# Nanobody variants against TnpV

The target is the TnpV protein from Bacillota: MENWKKLQKMYEEKTLLNHLKEIQNQAVDFIKREKVKMMKAQGLTEKIMRENPEEYQGQMNNLMATVKKMAIKEYVEA

The starting nanobody, numbered sequentially along its chain, is: EVQLVESGGGLVQPGGSLTLSCAASGFTFSVMSMAWYRQAPGKKRELVAGIVLGGRTQYMDSVKGRFTISRDNAKNSVYLQMNSLRAEDTAVYYCATYIPGSPDTDPVWGQGTLVTVSS

Here is the predicted structure of the unmutated complex.
Amino acid sequence: MENWKKLQKMYEEKTLLNHLKEIQNQAVDFIKREKVKMMKAQGLTEKIMRENPEEYQGQMNNLMATVKKMAIKEYVEA
Amino acid sequence: EVQLVESGGGLVQPGGSLTLSCAASGFTFSVMSMAWYRQAPGKKRELVAGIVLGGRTQYMDSVKGRFTISRDNAKNSVYLQMNSLRAEDTAVYYCATYIPGSPDTDPVWGQGTLVTVSS
């Protein structure tokens, strides 16, 4: 009887933790994909980083702020 | 790097309420899954509740209906509202997050805040 309650609690905890990790991993993958799409759309490349690193960093910061907001909206009802 | 600081613990009577807060430092708070754990004396640290980006919550059965986890991304903070407190809720409460891409399954925690439920 007590061993079954321990197993139930272990499964419950593992399930919750796996969900937290899975949503976090999906959000990271979403951000990676959308970052690439927006870099292409804005013409922001690794070559620009080497040639004008200050401009690259400024555009990357704005891009990442946008992508993070998109990720949050994507997972509001997940 | 992520730093987590819990606060709001104290002594409450059975049936009482308490709100715990967790202040996080880090660039990625808004996309991080957050959780509360607790550790009673002589027991293993156990998961209590979790919240994903976007705000969906999950609870262990032992606290479901009594505890509410929430987050405020603008303040980099996560909260635990505890209602209908019982003696068995006495524990040190930890705010936690999971670092993506790590092979280590252990969360990152704060130093904890003590909640004592006693008459």
């Amino acid at each position: 009887m007590e061993n079954w309650k321990k197993l139930q609690k272990m499964y419950e905890e593992k399930t919750l933790l796996n969900h937290l990790k899975e949503i976090q991993n999906q959000a990271v993958d979403f951000i990676k994909r959308e970052k690439v799409k927006m870099m292409k759309a804005q013409g922001l490349t690794e070559k620009i980083m080497r040639e004008n690193p200050e401009e690259y960093q400024g555009q990357m910061n704005n891009l990442m702020a946008t992508v993070k907001k998109m990720a949050i909206k994507e997972y509001v009802e997940a | 790097e992520v730093q987590l600081v819990e606060s709001g613990g104290g002594l409450v009577q059975p049936g009482g309420s308490l709100t715990l807060s967790c202040a996080a430092s880090g660039f990625t708070f808004s996309v991080m899954s957050m959780a509360w754990y607790r550790q009673a004396p002589g027991k293993k640290r156990e998961l209590v509740a979790g919240i994903v980006l976007g705000g969906r919550t999950q609870y262990m059965d032992s606290v479901k209906g009594r505890f509410t986890i929430s987050r405020d991304n603008a303040k980099n903070s996560v909260y635990l509202q505890m209602n209908s407190l019982r003696a068995e809720d006495t524990a040190v409460y930890y705010c936690a997050t999971y670092i993506p891409g790590s092979p280590d399954t252990d969360p990152v925690w704060g130093q904890g805040t003590l909640v004592t439920v006693s008459s």

Every structure and outcome here is computed by a prediction model, and none is measured in an assay.

## The edge of CDR2, with CDR1 and CDR3

We begin with Tyr59→Thr in the nanobody's CDR2, which is predicted to be neutral. Tyrosine only grazes the target's Glu12 and Leu16, and threonine grazes Glu12 alone. Neighbouring Gln58 loses target His19 at no evident cost. The starting design remains our template, the best so far, on which each new design is built.

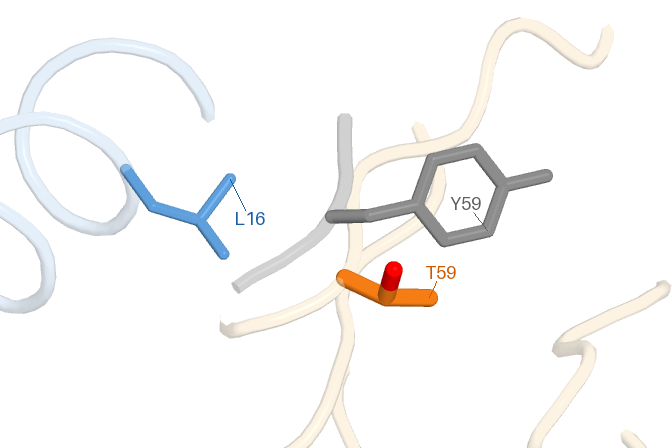
Tyr59→Thr beside target Leu16, with the old side chain in gray, the new one in orange and target residues in blue. The close-ups each come from a single predicted structure, whose polar contacts are dashed; some don't hold up in repeat predictions, and the text doesn't count them.

Next comes Met32→Ser + Tyr98→Arg, a large predicted loss. In the template, Met32 of CDR1 rests against target Gln24, while Tyr98 of CDR3 lies on target Lys21 and hydrogen-bonds through its backbone to Gln24. The variant cannot be placed reliably, and we cannot divide the blame.

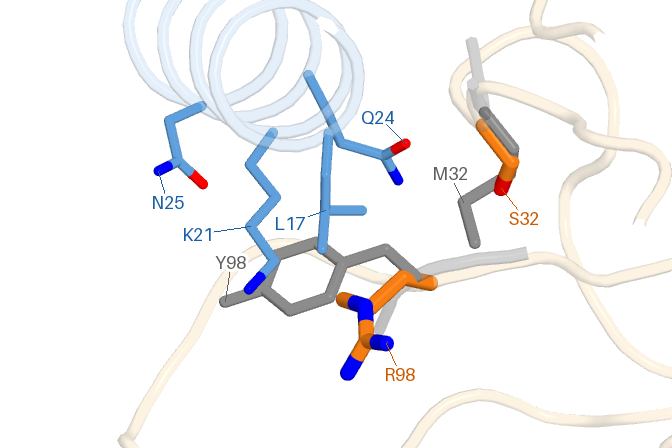
Met32→Ser + Tyr98→Arg, laid onto the template's pose, with target Leu17, Lys21, Gln24 and Asn25.

With Val31→Ile + Tyr59→Ala, the predicted effect is positive. Binder residue 31 keeps its hydrophobic contact with the target's own Ile31, Ala59 just brushes target Glu12, and Gln58 loses target His19. These contacts do not explain the gain, and neither mutation can claim it alone. Both enter the template.

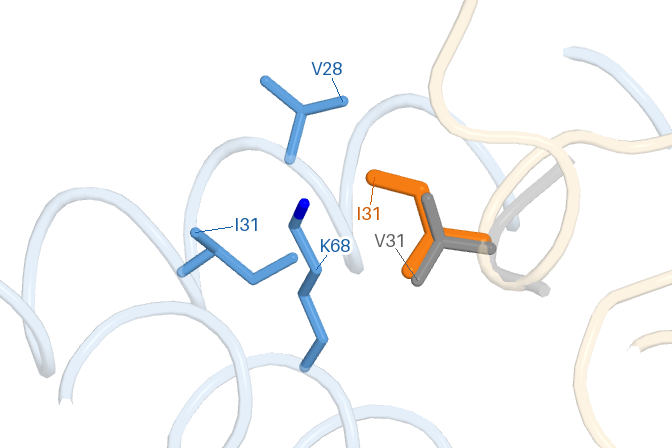
Val31→Ile among target Val28, Ile31 and Lys68.

Now take the isomer: Ile31→Leu is predicted to be deleterious. Leucine still meets target Ile31 and even reaches Lys68, so an added contact is no guarantee of improvement. Perhaps the loop prefers a side chain that branches close to the backbone. We keep isoleucine.

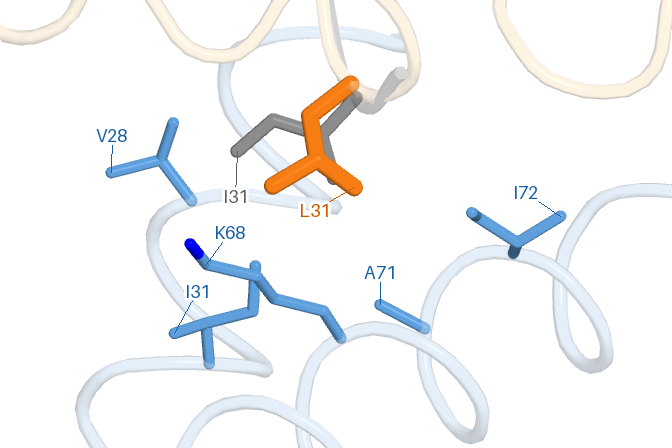
Ile31→Leu with target Val28, Ile31, Lys68, Ala71 and Ile72.

One position along, Met32→Thr is predicted to be beneficial and joins the template. Threonine sits against target Gln24 as methionine does, while binder Ile31 gains target Lys68 and Tyr98 gives up target Leu20. A shorter, less flexible side chain may help CDR1 settle.

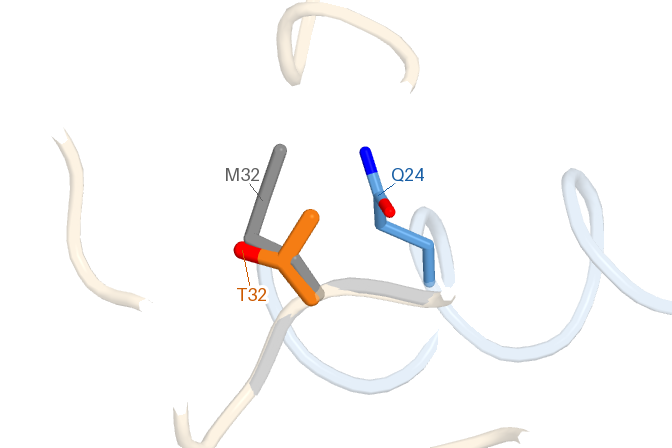
Met32→Thr next to target Gln24.

Ile31→Ser + Arg56→Gly is predicted to be severely damaging. It removes the side chain that meets target Ile31 and Lys68, along with the arginine that hydrogen-bonds to the backbone of target Ala78. No dependable pose emerges, either loss could be responsible, and the template stands.

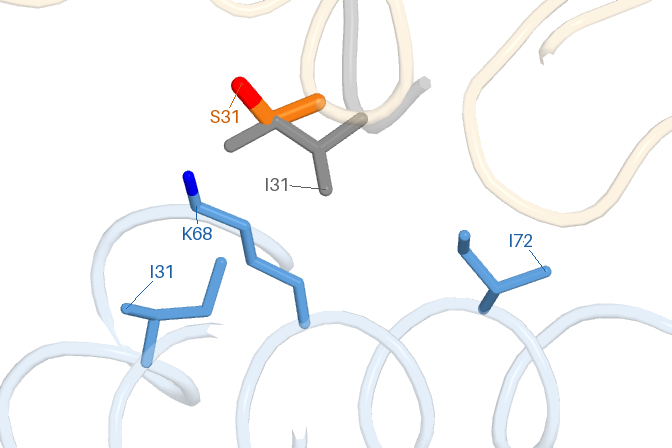
Ile31→Ser, overlaid on the template's pose, near target Ile31, Lys68 and Ile72.

## The CDR2 and CDR3 loops

For Gly54→Tyr, the predicted effect is strongly negative. The glycine sits just within reach of target Ile72, Tyr75 and Val76, and with tyrosine the model finds no convincing placement. The ring may crowd that surface, or the loop may need backbone angles that glycine adopts most easily.

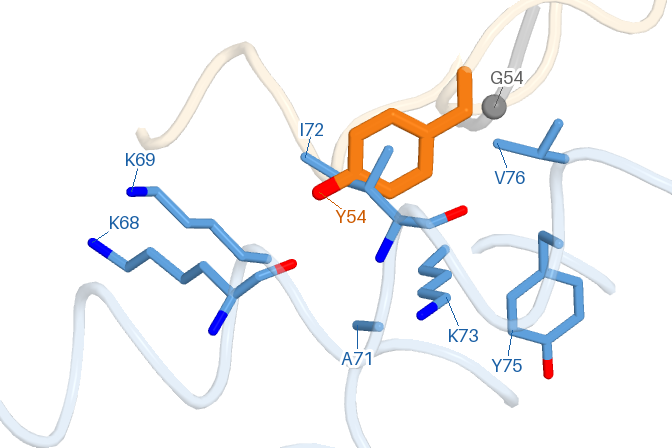
Gly54→Tyr, laid onto the template's pose, with target Lys68, Lys69, Ala71, Ile72, Lys73, Tyr75 and Val76.

Ile51→Met brings a large predicted loss. The isoleucine has only a glancing contact with target Leu20, which hardly explains why the pose becomes uncertain. It may instead support CDR2 from within the nanobody.

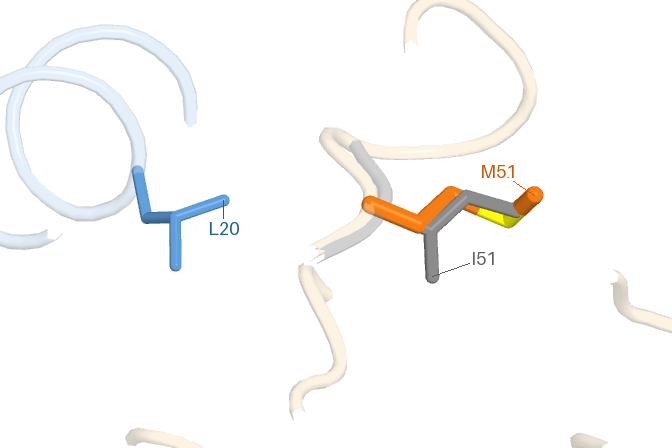
Ile51→Met near target Leu20.

The design Arg56→Lys + Tyr98→Thr is predicted to be tolerated. Lysine stays against target Ala78 without the hydrogen bond. Threonine lets go of target Leu17 but keeps the Lys21 contact and the backbone bond to Gln24. Apparently neither arginine's hydrogen bond nor the aromatic ring is essential here, but with no gain, the template is unchanged.

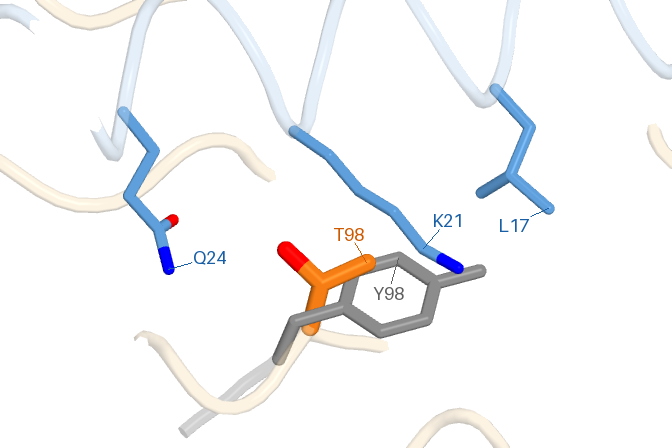
Tyr98→Thr with target Leu17, Lys21 and Gln24.

Further along CDR3, Pro100→Val is predicted to be highly deleterious. Proline nestles against target Gln24 and Val28, whereas valine makes no lasting contact. Other loops rearrange their contacts too, with Leu53 leaving target Ala71 and Ile72 and picking up Ile23. Proline's rigid ring may therefore help seat the whole nanobody.

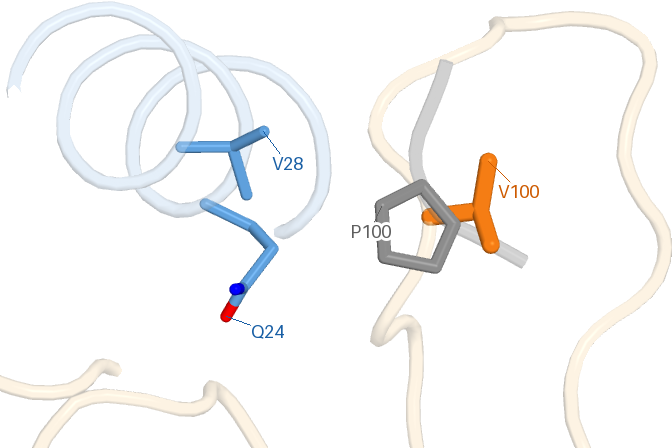
Pro100→Val beside target Gln24 and Val28.

## The loops along the target's helices

Ser33→Asn + Gln58→His gives a large predicted loss. In the template, Ser33 hydrogen-bonds to the backbone of target Leu20, its own backbone bonds to target Gln24, and Gln58 leans on target Leu16. Asparagine may be too big for serine's place, but with two mutations and no trustworthy pose, that remains a guess.

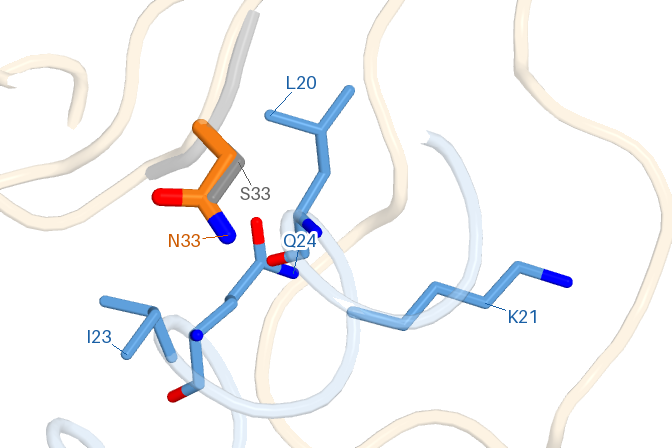
Ser33→Asn, overlaid on the template's pose, among target Leu20, Lys21, Ile23 and Gln24.

Gln58→Arg is predicted to be advantageous. Arginine keeps the contact with target Leu16 and also lies against His19, forming a hydrogen bond to it. Its long stem and polar tip plausibly suit a patch where a hydrophobic residue adjoins a polar one. This design becomes the template.

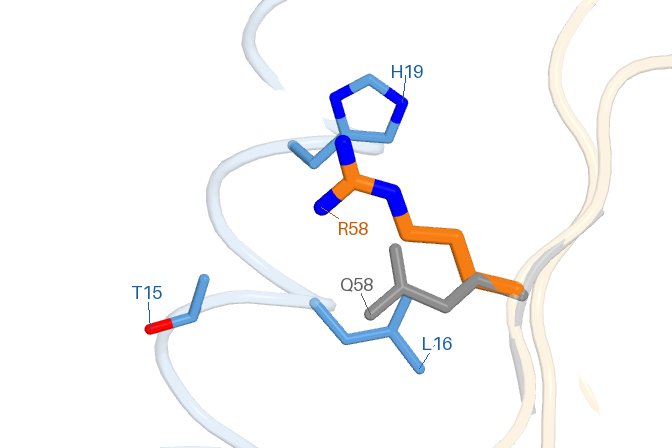
Gln58→Arg with target Thr15, Leu16 and His19.

Back at position 54, Gly54→Arg has a strongly negative predicted effect. Arginine makes fuller contact with target Ile72 and Val76, yet binder Ile31, Leu47 and Leu53 lose target Lys68, Leu17 and Ala27, respectively. Making room for a side chain here seems to disturb the fit across the interface.

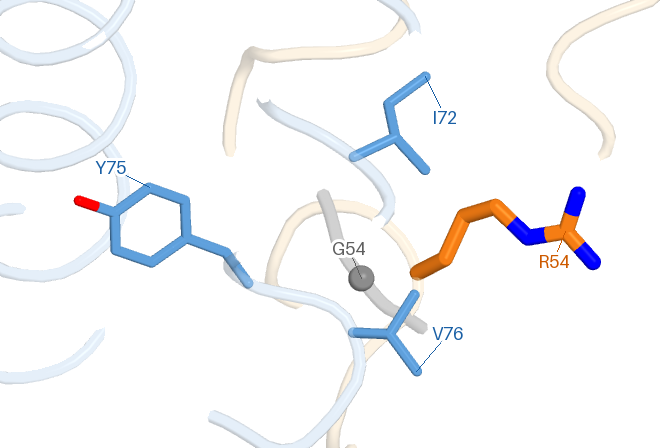
Gly54→Arg beside target Ile72, Tyr75 and Val76.

Ile31→Val restores the starting residue and is predicted to be neutral. Valine touches the same target residues, Ile31 and Lys68. Its backbone gains a hydrogen bond to target Gln24 as Tyr98 loses its own, and Val52 leaves target Leu20. In this background either β-branched residue seems to serve, and the template retains isoleucine.

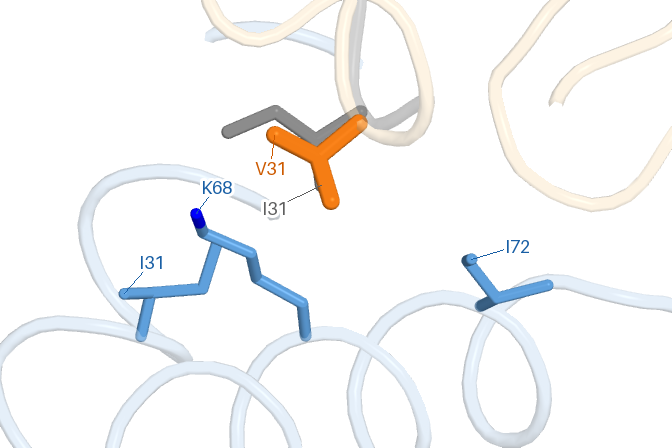
Ile31→Val with target Ile31, Lys68 and Ile72.

Ser33→Ala + Gly54→Val is predicted to be very damaging. Lacking a hydroxyl, alanine loses the hydrogen bond to target Leu20, and the packing goes too, though the backbone bond to Gln24 survives. Valine merely skims target Val76, while Leu53 leaves target Ala27 and Ala71. Either mutation could account for the result.

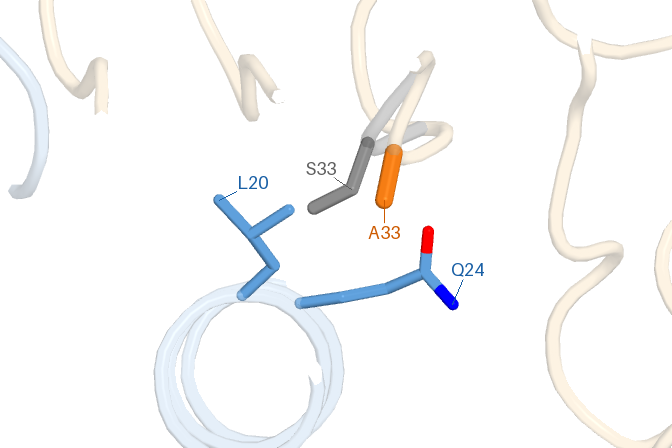
Ser33→Ala next to target Leu20 and Gln24.

With Gly54→Val + Tyr98→Trp, we see a large predicted loss. Locally both gain contact, valine with target Ile72 and tryptophan with target Leu20. However, binder Thr28 and Ile31 come off target Lys68, and Leu53 off Ala71. The pattern resembles other position 54 variants, although tryptophan is not tested alone.

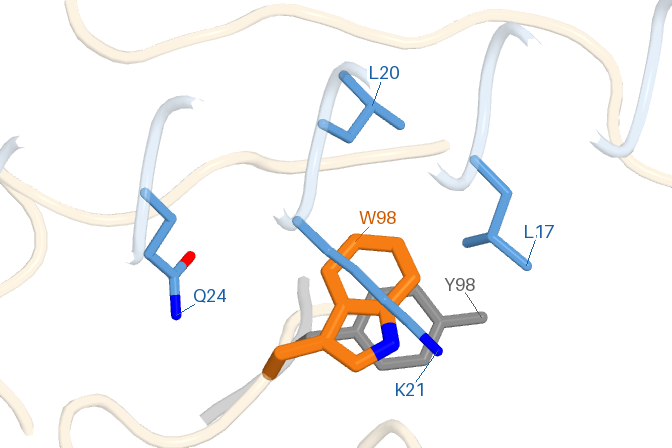
Tyr98→Trp among target Leu17, Leu20, Lys21 and Gln24.

The predicted effect of Thr32→Asn + Arg58→Asn is negative. Asn32 still meets target Gln24, and Asn58 holds target Leu16 but appears too short to reach His19. Binder Ile31 and Arg56 also lose target Lys68 and Ala78, respectively. This fits a role for the His19 bond without isolating it.

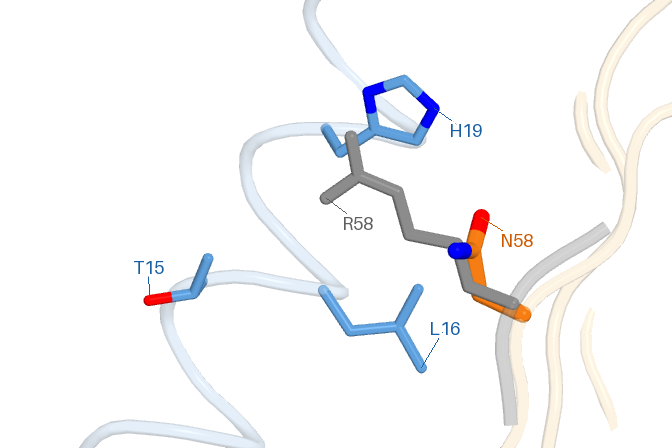
Arg58→Asn with target Thr15, Leu16 and His19.

Gly54→Tyr + Arg56→Lys is predicted to be strongly deleterious. In the current template Arg56 lies along target Glu77 and Ala78, but the variant has no reliable pose to compare. Suspicion falls on tyrosine, since it is damaging alone, whereas lysine is tolerated in an earlier pair.

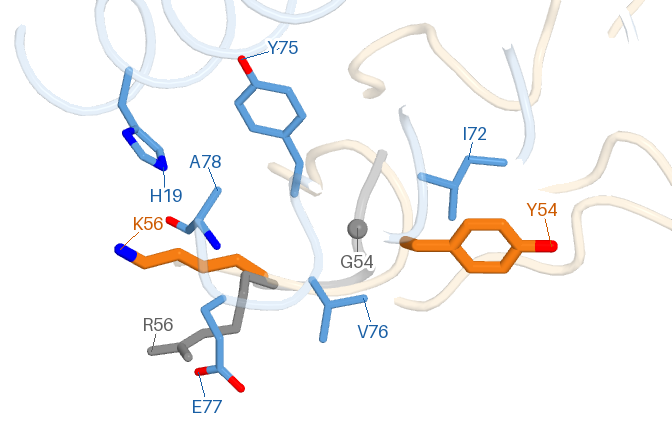
Gly54→Tyr + Arg56→Lys, laid onto the template's pose, with target His19, Ile72, Tyr75, Val76, Glu77 and Ala78.

Thr32→Tyr + Tyr98→Asp produces a steep predicted loss. It would put a bulky ring beside target Gln24 and a short, charged group where Tyr98 covers target Leu17 and Lys21. Either might spoil the fit, but the model cannot settle on a placement. The template stays.

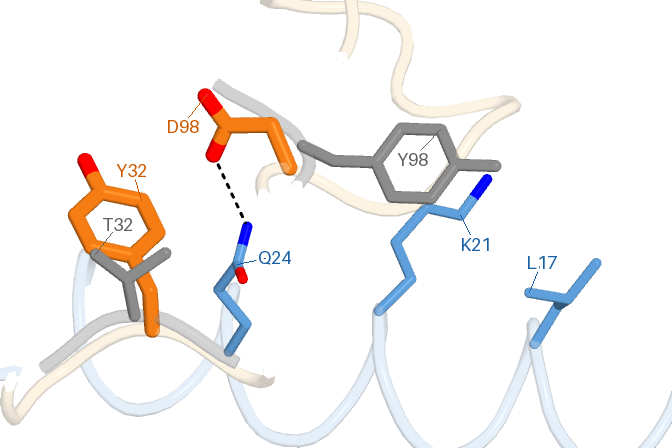
Thr32→Tyr + Tyr98→Asp near target Leu17, Lys21 and Gln24.

## The whole interface

The best design of the series carries Val31→Ile + Met32→Thr + Gln58→Arg + Tyr59→Ala. It shows a large predicted gain over the start, and its interface is modelled with moderate confidence.

Its sequence is: EVQLVESGGGLVQPGGSLTLSCAASGFTFSITSMAWYRQAPGKKRELVAGIVLGGRTRAMDSVKGRFTISRDNAKNSVYLQMNSLRAEDTAVYYCATYIPGSPDTDPVWGQGTLVTVSS

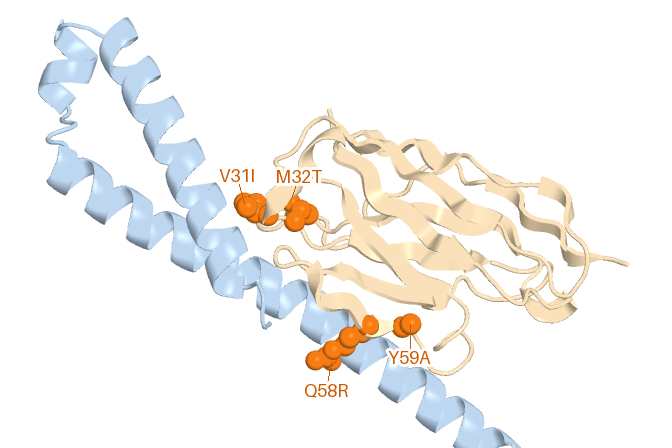
The final complex, with the target in pale blue, the binder in pale orange and side chains that differ from the start as orange spheres.

So what does this target want? In CDR1, the predictions favor isoleucine or valine at 31 against target Ile31 and Lys68, and a compact threonine at 32 against Gln24. They also favor keeping Ser33, which bonds to the backbone of target Leu20, though it is only ever changed in pairs.

In CDR2, they favor arginine at 58, spanning target Leu16 and His19. Hydrophobic Val52 and Leu53 lie against the target's helices, and framework Glu46 forms a salt bridge with target Lys9, with Leu47, Met60 and Asp61 contacting the same helix. None of those supporting residues is varied here. In CDR3, Pro100 is preferred against target Gln24 and Val28. There appears to be some latitude at binder positions 56, 59 and 98.

The predictions argue against leucine at 31, methionine at 51 and valine at 100. Above all, they favor leaving Gly54 alone: every design with a side chain there fares far worse, even when that side chain makes new contacts.